# Nanobody substitutions against a Bacillaceae GAF domain-containing protein

Target sequence: MAELGEVLPVVKACQELMDTLDCDFVGLAFQNKIGPDIKWHVAVGNKNDKYNRSTVRYGKGIAGKVIASGRPLMITDFPNDIHGKILEHPIMLAEQLVSAYSAPMFFNGVPKGVLLVGKRSSYSFSDNEQAIVNKAAKSLEETVKISITF

Starting nanobody, numbered sequentially along the chain: QVQLQESGGGLVQAGGSLRLSCAASGGTFSDYTMAWFRQAPGKAREFAAGISSSGDKTDYEDSVKGRFTISRDNAKNTMYLQMNSLKPEDTAVYYCAATTLDRLGKKLPIILVDYWGKGTQVTVSS

Predicted starting complex, target first:
């Protein structure tokens, strides 16, 4: 079962990460097993439930671009510092995020998920903060594998 | 590669004291943020106390604050946990933990730990 009581350790870890980074939002998104859709499965610091409707396709938005490239992506001043259309970034709009750093999560050597941290102000994540997010994403790969079906 | 070894666990009566040690080898001890985690029977492993690489900042889980004192001696590559006024609820396996990541003055999340010790049992009888 996808909800075999394992989501709570992931939510707790995301909450601890949010506190550690003093950021406003932490989320996990995963590409569906079938098809190109990427959905947000976990959110902490969310203003409401709109993150559930912030689905993007492979290659689109911060989550889609990170999954497609397998490399982290940082936005420091949304929407002023993005390429492409503002509407391709529904999570940024839904959560009123102005800055974000997103790291890929690998499953069987393939990037199929992202960990995103964000703030509701312009912000450039330091090398140390990026390392924290990258380490958290790597550590969560095993916890998510046990806890969340996608 | 850092190796961590805990010692000082044992059986103690409620109200008593124990001092845990964590000896580190490999790597440069003064580069590491260090922490003690504990895992009670049937429970998740949880943060108990943490200390910055220089030793100038400490943090404690609320349930141990005022009773436990974390310290380190970088010359001896050793971290300590002085546990006073022990309660049966403190019964757990205590783990030494290390990371090179800066905690930013916060409790160390379990997902950011790079190295674990093997644990030492602390049992507090009533």
């Amino acid at each position: 079962m996808a909800e075999l009581g394992e989501v709570l350790p992931v939510v707790k870890a995301c909450q601890e990460l949010m506190d550690t980074l003093d950021c406003d939002f932490v989320g996990l998104a995963f590409q569906n097993k079938i098809g190109p859709d990427i959905k947000w499965h976990v959110a902490v610091g969310n203003k409401n439930d709109k993150y559930n409707r912030s689905t993007v396709r492979y290659g689109k938005g911060i989550a889609g671009k990170v999954i497609a490239s397998g490399r982290p992506l940082m936005i420091t001043d949304f929407p002023n510092d993005i390429h492409g259309k503002i509407l391709e970034h529904p999570i940024m709009l839904a959560e009123q995020l102005v800055s974000a750093y997103s790291a890929p999560m690998f499953f069987n050597g393939v990037p199929k998920g992202v960990l995103l941290v964000g703030k509701r102000s312009s912000y450039s994540f330091s090398d140390n903060e990026q390392a924290i997010v990258n380490k958290a994403a790597k550590s969560l790969e095993e916890t998510v594998k046990i806890s969340i079906t996608f | 590669q850092v190796q961590l070894q805990e010692s000082g666990g044992g059986l103690v009566q409620a109200g008593g004291s124990l001092r845990l040690s964590c000896a580190a080898s490999g790597g440069t001890f003064s580069d590491y943020t260090m922490a003690w985690f504990r895992q009670a029977p049937g429970k998740a492993r949880e943060f108990a106390a943490g200390i910055s690489s220089s030793g100038d900042k400490t943090d404690y889980e609320d349930s141990v604050k005022g009773r436990f004192t974390i310290s380190r001696d970088n010359a001896k590559n050793t971290m300590y946990l002085q546990m006073n006024s022990l309660k049966p609820e403190d019964t757990a396996v205590y783990y030494c933990a290390a990371t090179t990541l800066d905690r930013l003055g916060k409790k160390l999340p379990i997902i950011l730990v790079d190295y674990w010790g093997k644990g030492t049992q602390v049992t507090v009888s009533s």

All structures and outcomes here come from a computational model and are plausible predictions that no experiment has checked.

## I111L

The CDR3 mutant I111L is predicted to bind more weakly than the starting nanobody, which remains the current lead. I111 rests against target A13, A136 and L140, and its backbone hydrogen-bonds to target S139. With leucine, the model cannot place the nanobody reliably. Leucine is equally large but branches farther from the backbone, so this site probably selects for shape as well as hydrophobicity.

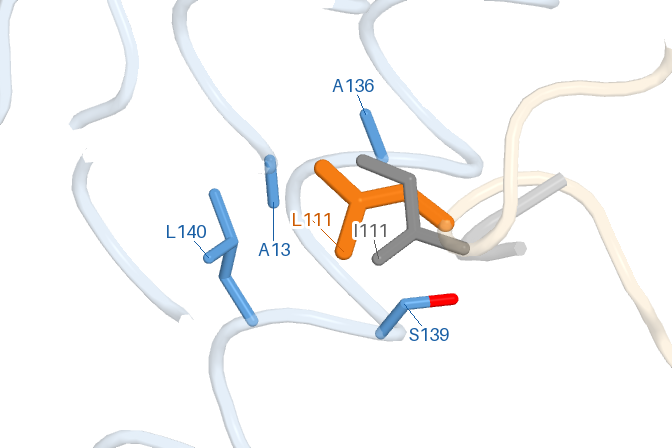
I111L near target A13, A136, S139 and L140, with the old side chain gray, the new one orange and target residues blue. Here and below, any dashes link polar atoms that lie close in one sampled model; some don't hold up in repeat predictions, and the text doesn't count them.

## K107I

K107I, also in CDR3, weakens predicted binding and is dropped. The lysine only grazes target T20, yet the mutant has no dependable binding mode. So faint a contact does not explain the loss, though a flexible, charged side chain may suit the acidic target surface nearby.

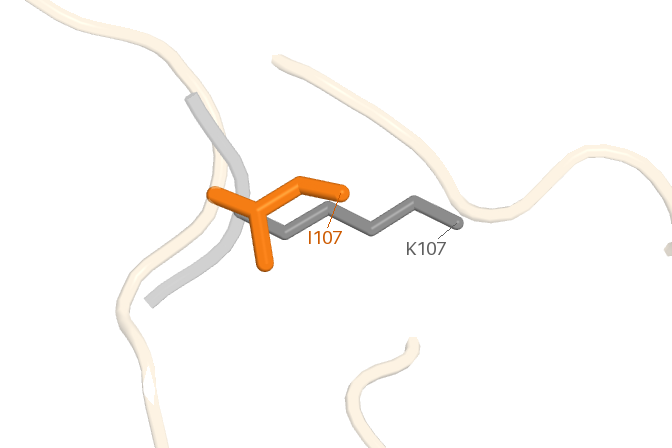
K107I, with no target residue close enough to show.

## L104G

With L104G, the nanobody is predicted to bind more tightly, and this mutant becomes the current lead. L104 in CDR3 lies against target L21 and I132, whereas glycine makes no lasting contact. Binder K106 also stops leaning on target T20. Lost contacts cannot explain a gain, but glycine permits backbone angles that leucine disfavors and may let the loop settle more comfortably.

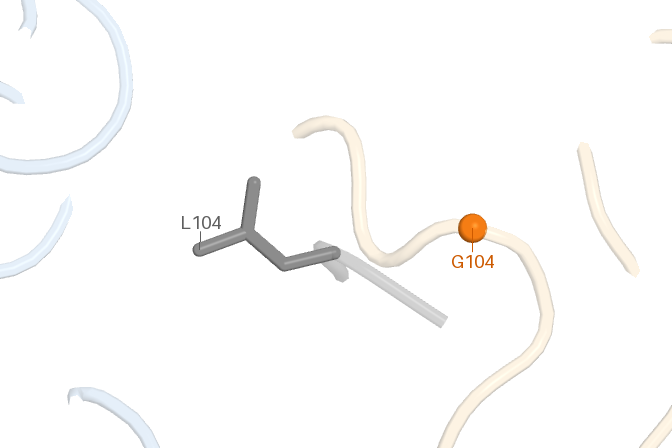
L104G, with the old binder overlaid on the new pose and no target residue in range.

## L101Y

Predicted binding is far weaker with L101Y, and the current lead stands. L101 in CDR3 nestles against target A131, I132 and K135, a lysine whose hydrocarbon stem can serve as a nonpolar surface. Tyrosine leaves the complex uncertain, perhaps because its long, rigid ring fits poorly where leucine sits.

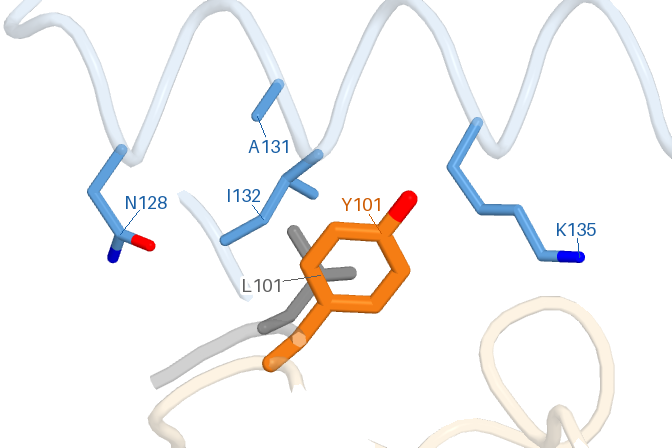
L101Y beside target N128, A131, I132 and K135.

## L101A and D102L

Together, L101A and D102L are predicted to bind much more weakly than the current lead and are discarded. No reliable pose emerges. Alanine removes most of the side chain that meets target A131, I132 and K135. D102 hydrogen-bonds to target N128 through its backbone, which leucine could also do in principle, but the aspartate may help shape the loop. Either substitution could be responsible.

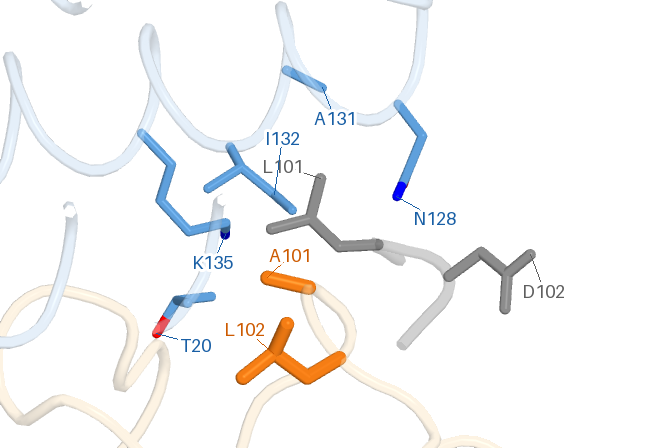
L101A and D102L with target T20, N128, A131, I132 and K135.

## I110T

The I110T mutant is predicted to bind about as tightly as the current lead, which keeps its place. Isoleucine and threonine both just brush target E16. Tolerance of a smaller, polar residue suggests that this CDR3 side chain contributes little to the interface.

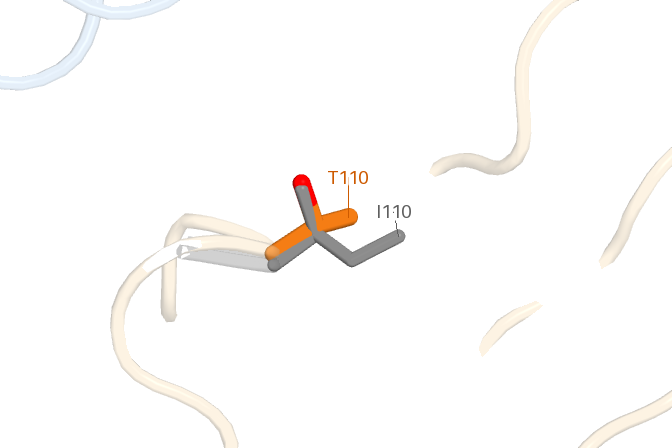
I110T, with no target residue near enough to draw.

## T100L, L101M and I111V

Combining T100L, L101M and I111V greatly weakens predicted binding, so none is kept. In the current lead, T100 skims target K135, L101 covers target A131, I132 and K135, and I111 meets target A13, A136 and S139. The mutant cannot be positioned with confidence. Methionine lacks leucine's branch and valine is a carbon short of isoleucine, so both patches may fit less well, but the effects cannot be separated.

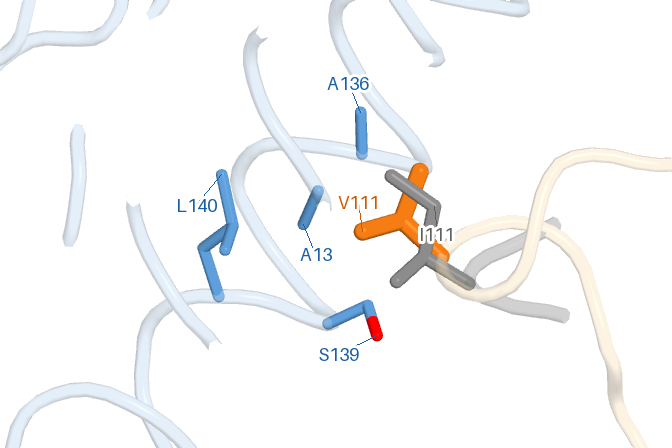
The I111V substitution with target A13, A136, S139 and L140.

## D114R

D114R is predicted to bind far more weakly and is set aside. D114 in CDR3 lies against target K135 and forms a salt bridge with it. Arginine leaves no trustworthy pose, probably because it removes that attraction and brings a second positive charge toward the lysine.

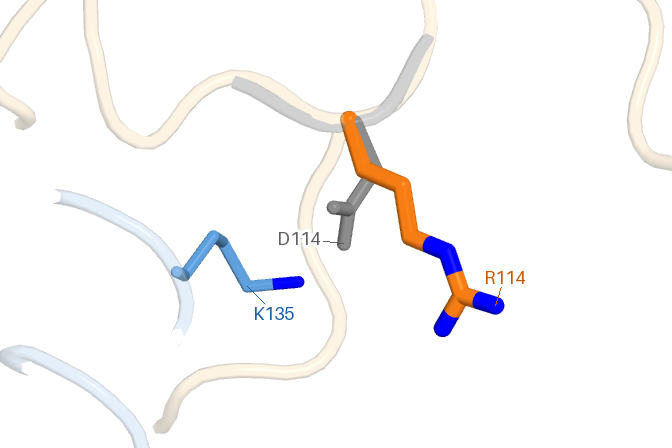
D114R and target K135, with the mutant overlaid on the earlier design's pose.

## K107F, P109L and I111L

The mutant carrying K107F, P109L and I111L shows much weaker predicted binding, leaving the current lead unchanged. In that lead, K107 forms a salt bridge with target E16, P109 rests on target T20, and I111 sits against target A13 and A136. The mutant's placement is uncertain. It gives up a positive charge and proline's backbone restraint, and includes a substitution already unfavorable alone in the starting nanobody. All three may contribute.

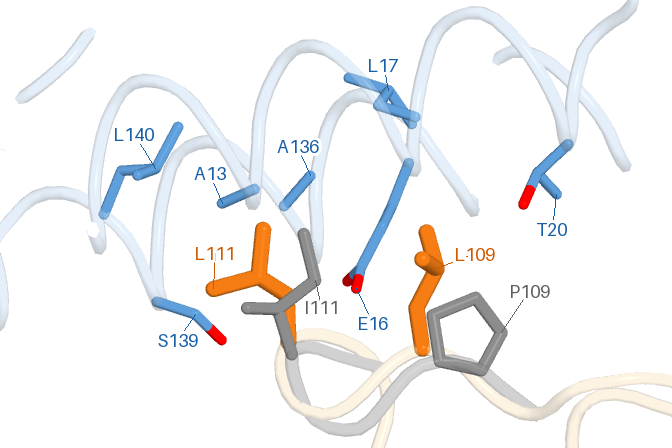
I111L and P109L among target A13, E16, L17, T20, A136, S139 and L140.

## I111P

Predicted binding weakens sharply with I111P, which is not retained. Isoleucine supplies both nonpolar contact with target A13 and A136 and a backbone hydrogen bond to target S139. Proline has a shorter reach, restricts the backbone and lacks an amide hydrogen, any of which might explain why the model finds no convincing complex.

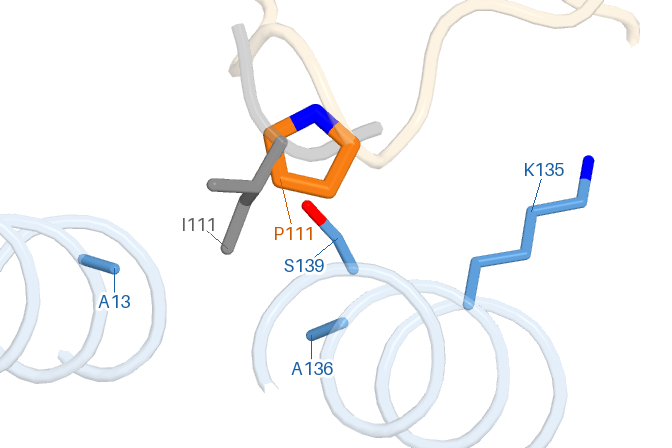
I111P near target A13, K135, A136 and S139.

## D31T, T100K and I110A

The combination of D31T, T100K and I110A is predicted to bind more tightly, and all three pass into the current lead. Position 31 in CDR1 has no persistent target contact before or after. In CDR3, T100 and I110 lose their marginal contacts with target K135 and E16, respectively. The contacts offer no explanation for the gain. A change in loop shape or overall charge is possible, and no single substitution can be credited.

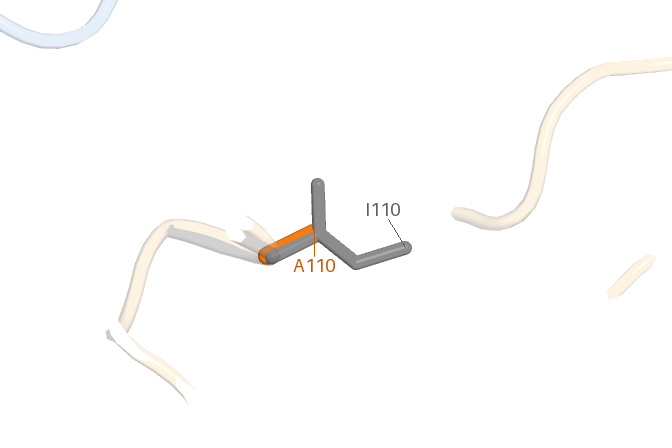
The I110A substitution, with no target residue within drawing range.

## D114A

With D114A, the nanobody is predicted to bind much more weakly, so the aspartate stays. Alanine cannot form the salt bridge to target K135, and the pose becomes unreliable. Because alanine adds neither bulk nor positive charge, losing the carboxylate appears costly in itself, which would also account for D114R.

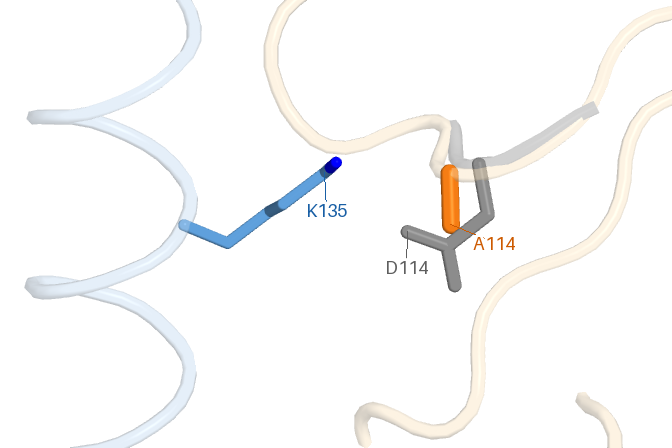
D114A beside target K135.

## L101N, P109M and L112G

Far weaker binding is predicted for L101N, P109M and L112G together, and the current lead holds. L101 and L112 jointly cover target I132 and K135, extending to target A131 and A136, respectively, while P109 meets target T20. The mutant has no well-defined placement. A polar asparagine and a glycine probably strip away much of the hydrophobic contact, though losing the proline may matter too.

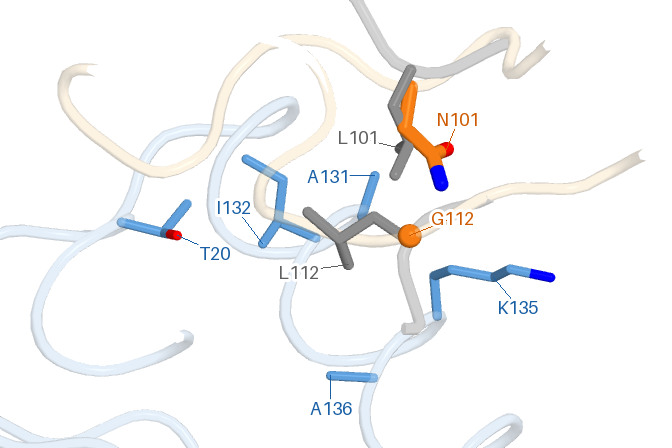
L112G and L101N with target T20, A131, I132, K135 and A136, the mutant overlaid on the earlier design's pose.

## R103K

R103K is predicted to bind more weakly and is not carried forward. R103 in CDR3 lightly touches target T20 and I132, while lysine retains only the touch on T20. Elsewhere, binder K106 gains a hydrogen bond to the backbone of target D19, binder I111 comes to rest on target S139, and binder P109 leaves target T20. The charge is unchanged, so the lost contact with I132 or the shift in the loop may outweigh these gains.

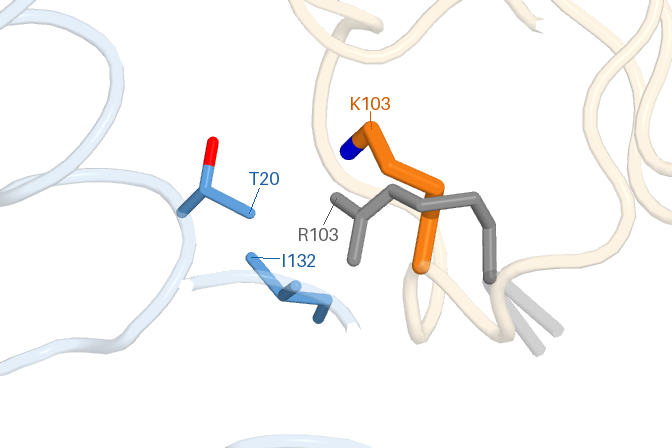
R103K with target T20 and I132.

## I111K and D114N

Pairing I111K with D114N makes predicted binding far weaker, and both are dropped. The model cannot settle on a complex. Lysine brings a charge to the position facing target A13 and A136, while asparagine resembles aspartate in shape but cannot form the salt bridge to target K135. Both are plausible causes, given the single substitutions at these positions.

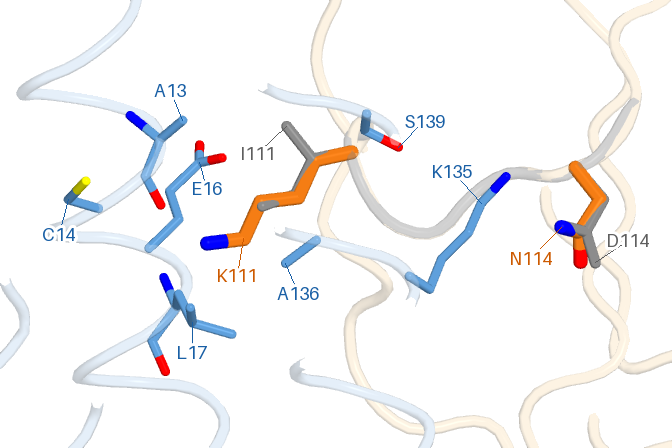
I111K and D114N with target A13, C14, E16, L17, K135, A136 and S139, the mutant overlaid on the earlier design's pose.

## P109F and L112I

The mutant with P109F and L112I is predicted to bind much more weakly than the current lead, which stays in place. P109 lies on target T20 and L112 on target I132, K135 and A136, but the mutant yields no credible pose. Both positions remain nonpolar, which suggests a problem of shape: the phenyl ring, the lost proline restraint or isoleucine's shifted branch.

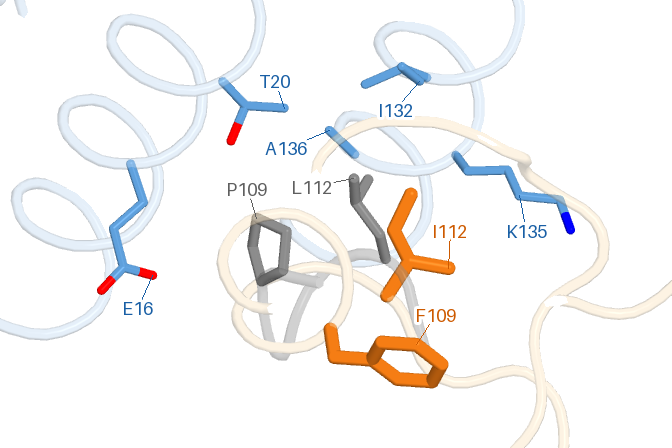
L112I and P109F with target E16, T20, I132, K135 and A136.

## S53A and R103L

S53A with R103L is predicted to bind more tightly, and the pair enters the current lead. Position 53 in CDR2 makes no sustained target contact as either residue. L103 sits against target I132, which arginine only brushed. Binder K106 regains its contact with target T20 as binder P109 loses its own. Better nonpolar contact with I132 is a reasonable explanation and fits the R103K result, although no mutant separates R103L from S53A.

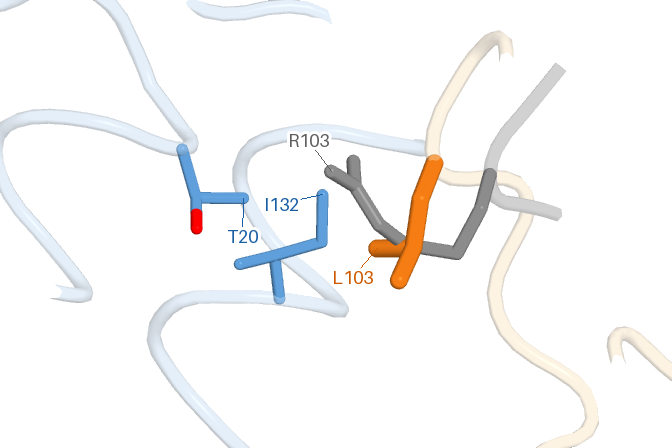
The R103L substitution with target T20 and I132.

## V113Q

Predicted binding becomes far weaker with V113Q, so the valine is kept. This CDR3 position hydrogen-bonds to target K135 through its backbone both before and after, so the contacts do not explain the loss. Valine may support the loop's own structure in a way that the longer, polar glutamine does not.

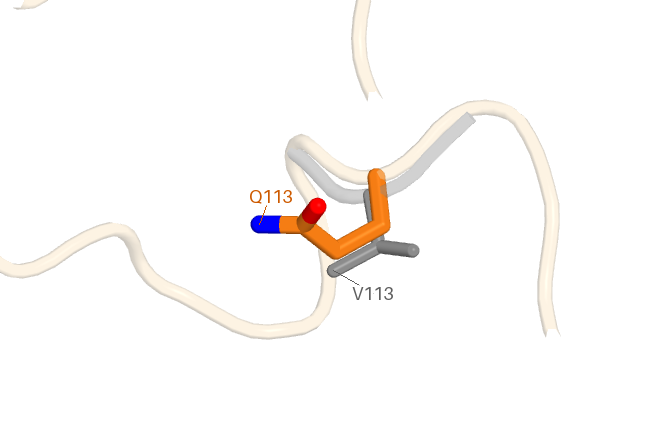
V113Q, with no target residue close enough to appear.

## The final lead

The best design overall carries D31T, S53A, T100K, R103L, L104G and I110A. It is predicted to bind far more tightly than the starting nanobody, with a confidently modelled interface.

Final sequence: QVQLQESGGGLVQAGGSLRLSCAASGGTFSTYTMAWFRQAPGKAREFAAGISASGDKTDYEDSVKGRFTISRDNAKNTMYLQMNSLKPEDTAVYYCAATKLDLGGKKLPAILVDYWGKGTQVTVSS

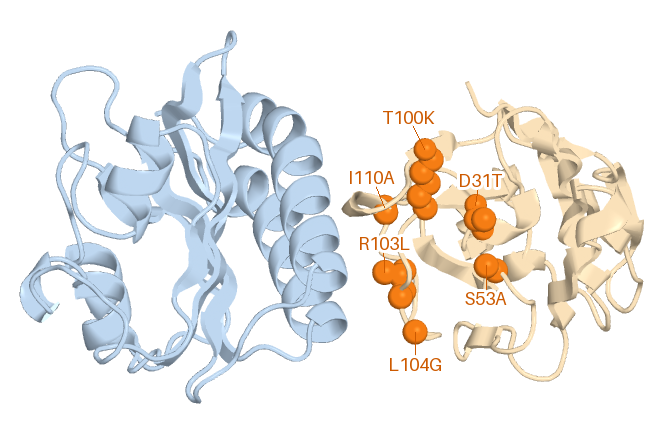
The final complex, with the target pale blue, the binder pale orange and side chains that differ from the start as orange spheres.

## What this target wants from a binder

The predictions favor a CDR3 that covers a largely helical target surface with well-fitted aliphatic side chains. Binder L101 and L112 cover the stretch from target A131 to A136, L103 adds contact with target I132, and I111 meets target A13 and A136. Position 111 appears to need isoleucine's particular shape, since even leucine is disfavored.

Around this core, the predictions favor aspartate at binder position 114 to pair with target K135, and lysine at 107 to pair with target E16. Binder P109 also rests on target E16, and K106 lies on target T20 while hydrogen-bonding to the backbone of target D19 and T20. The backbones of binder D102, I111 and V113 bond to target N128, S139 and K135, respectively, so loop geometry probably matters throughout. Glycine is preferred to leucine at binder position 104, while 110 tolerates smaller residues.

The predictions argue against tyrosine at binder position 101, leucine or proline at 111, isoleucine at 107, lysine at 103, glutamine at 113 and removing the negative charge at 114. Keeping P109 and L112 is also favored, though their replacements appear only in combined mutants.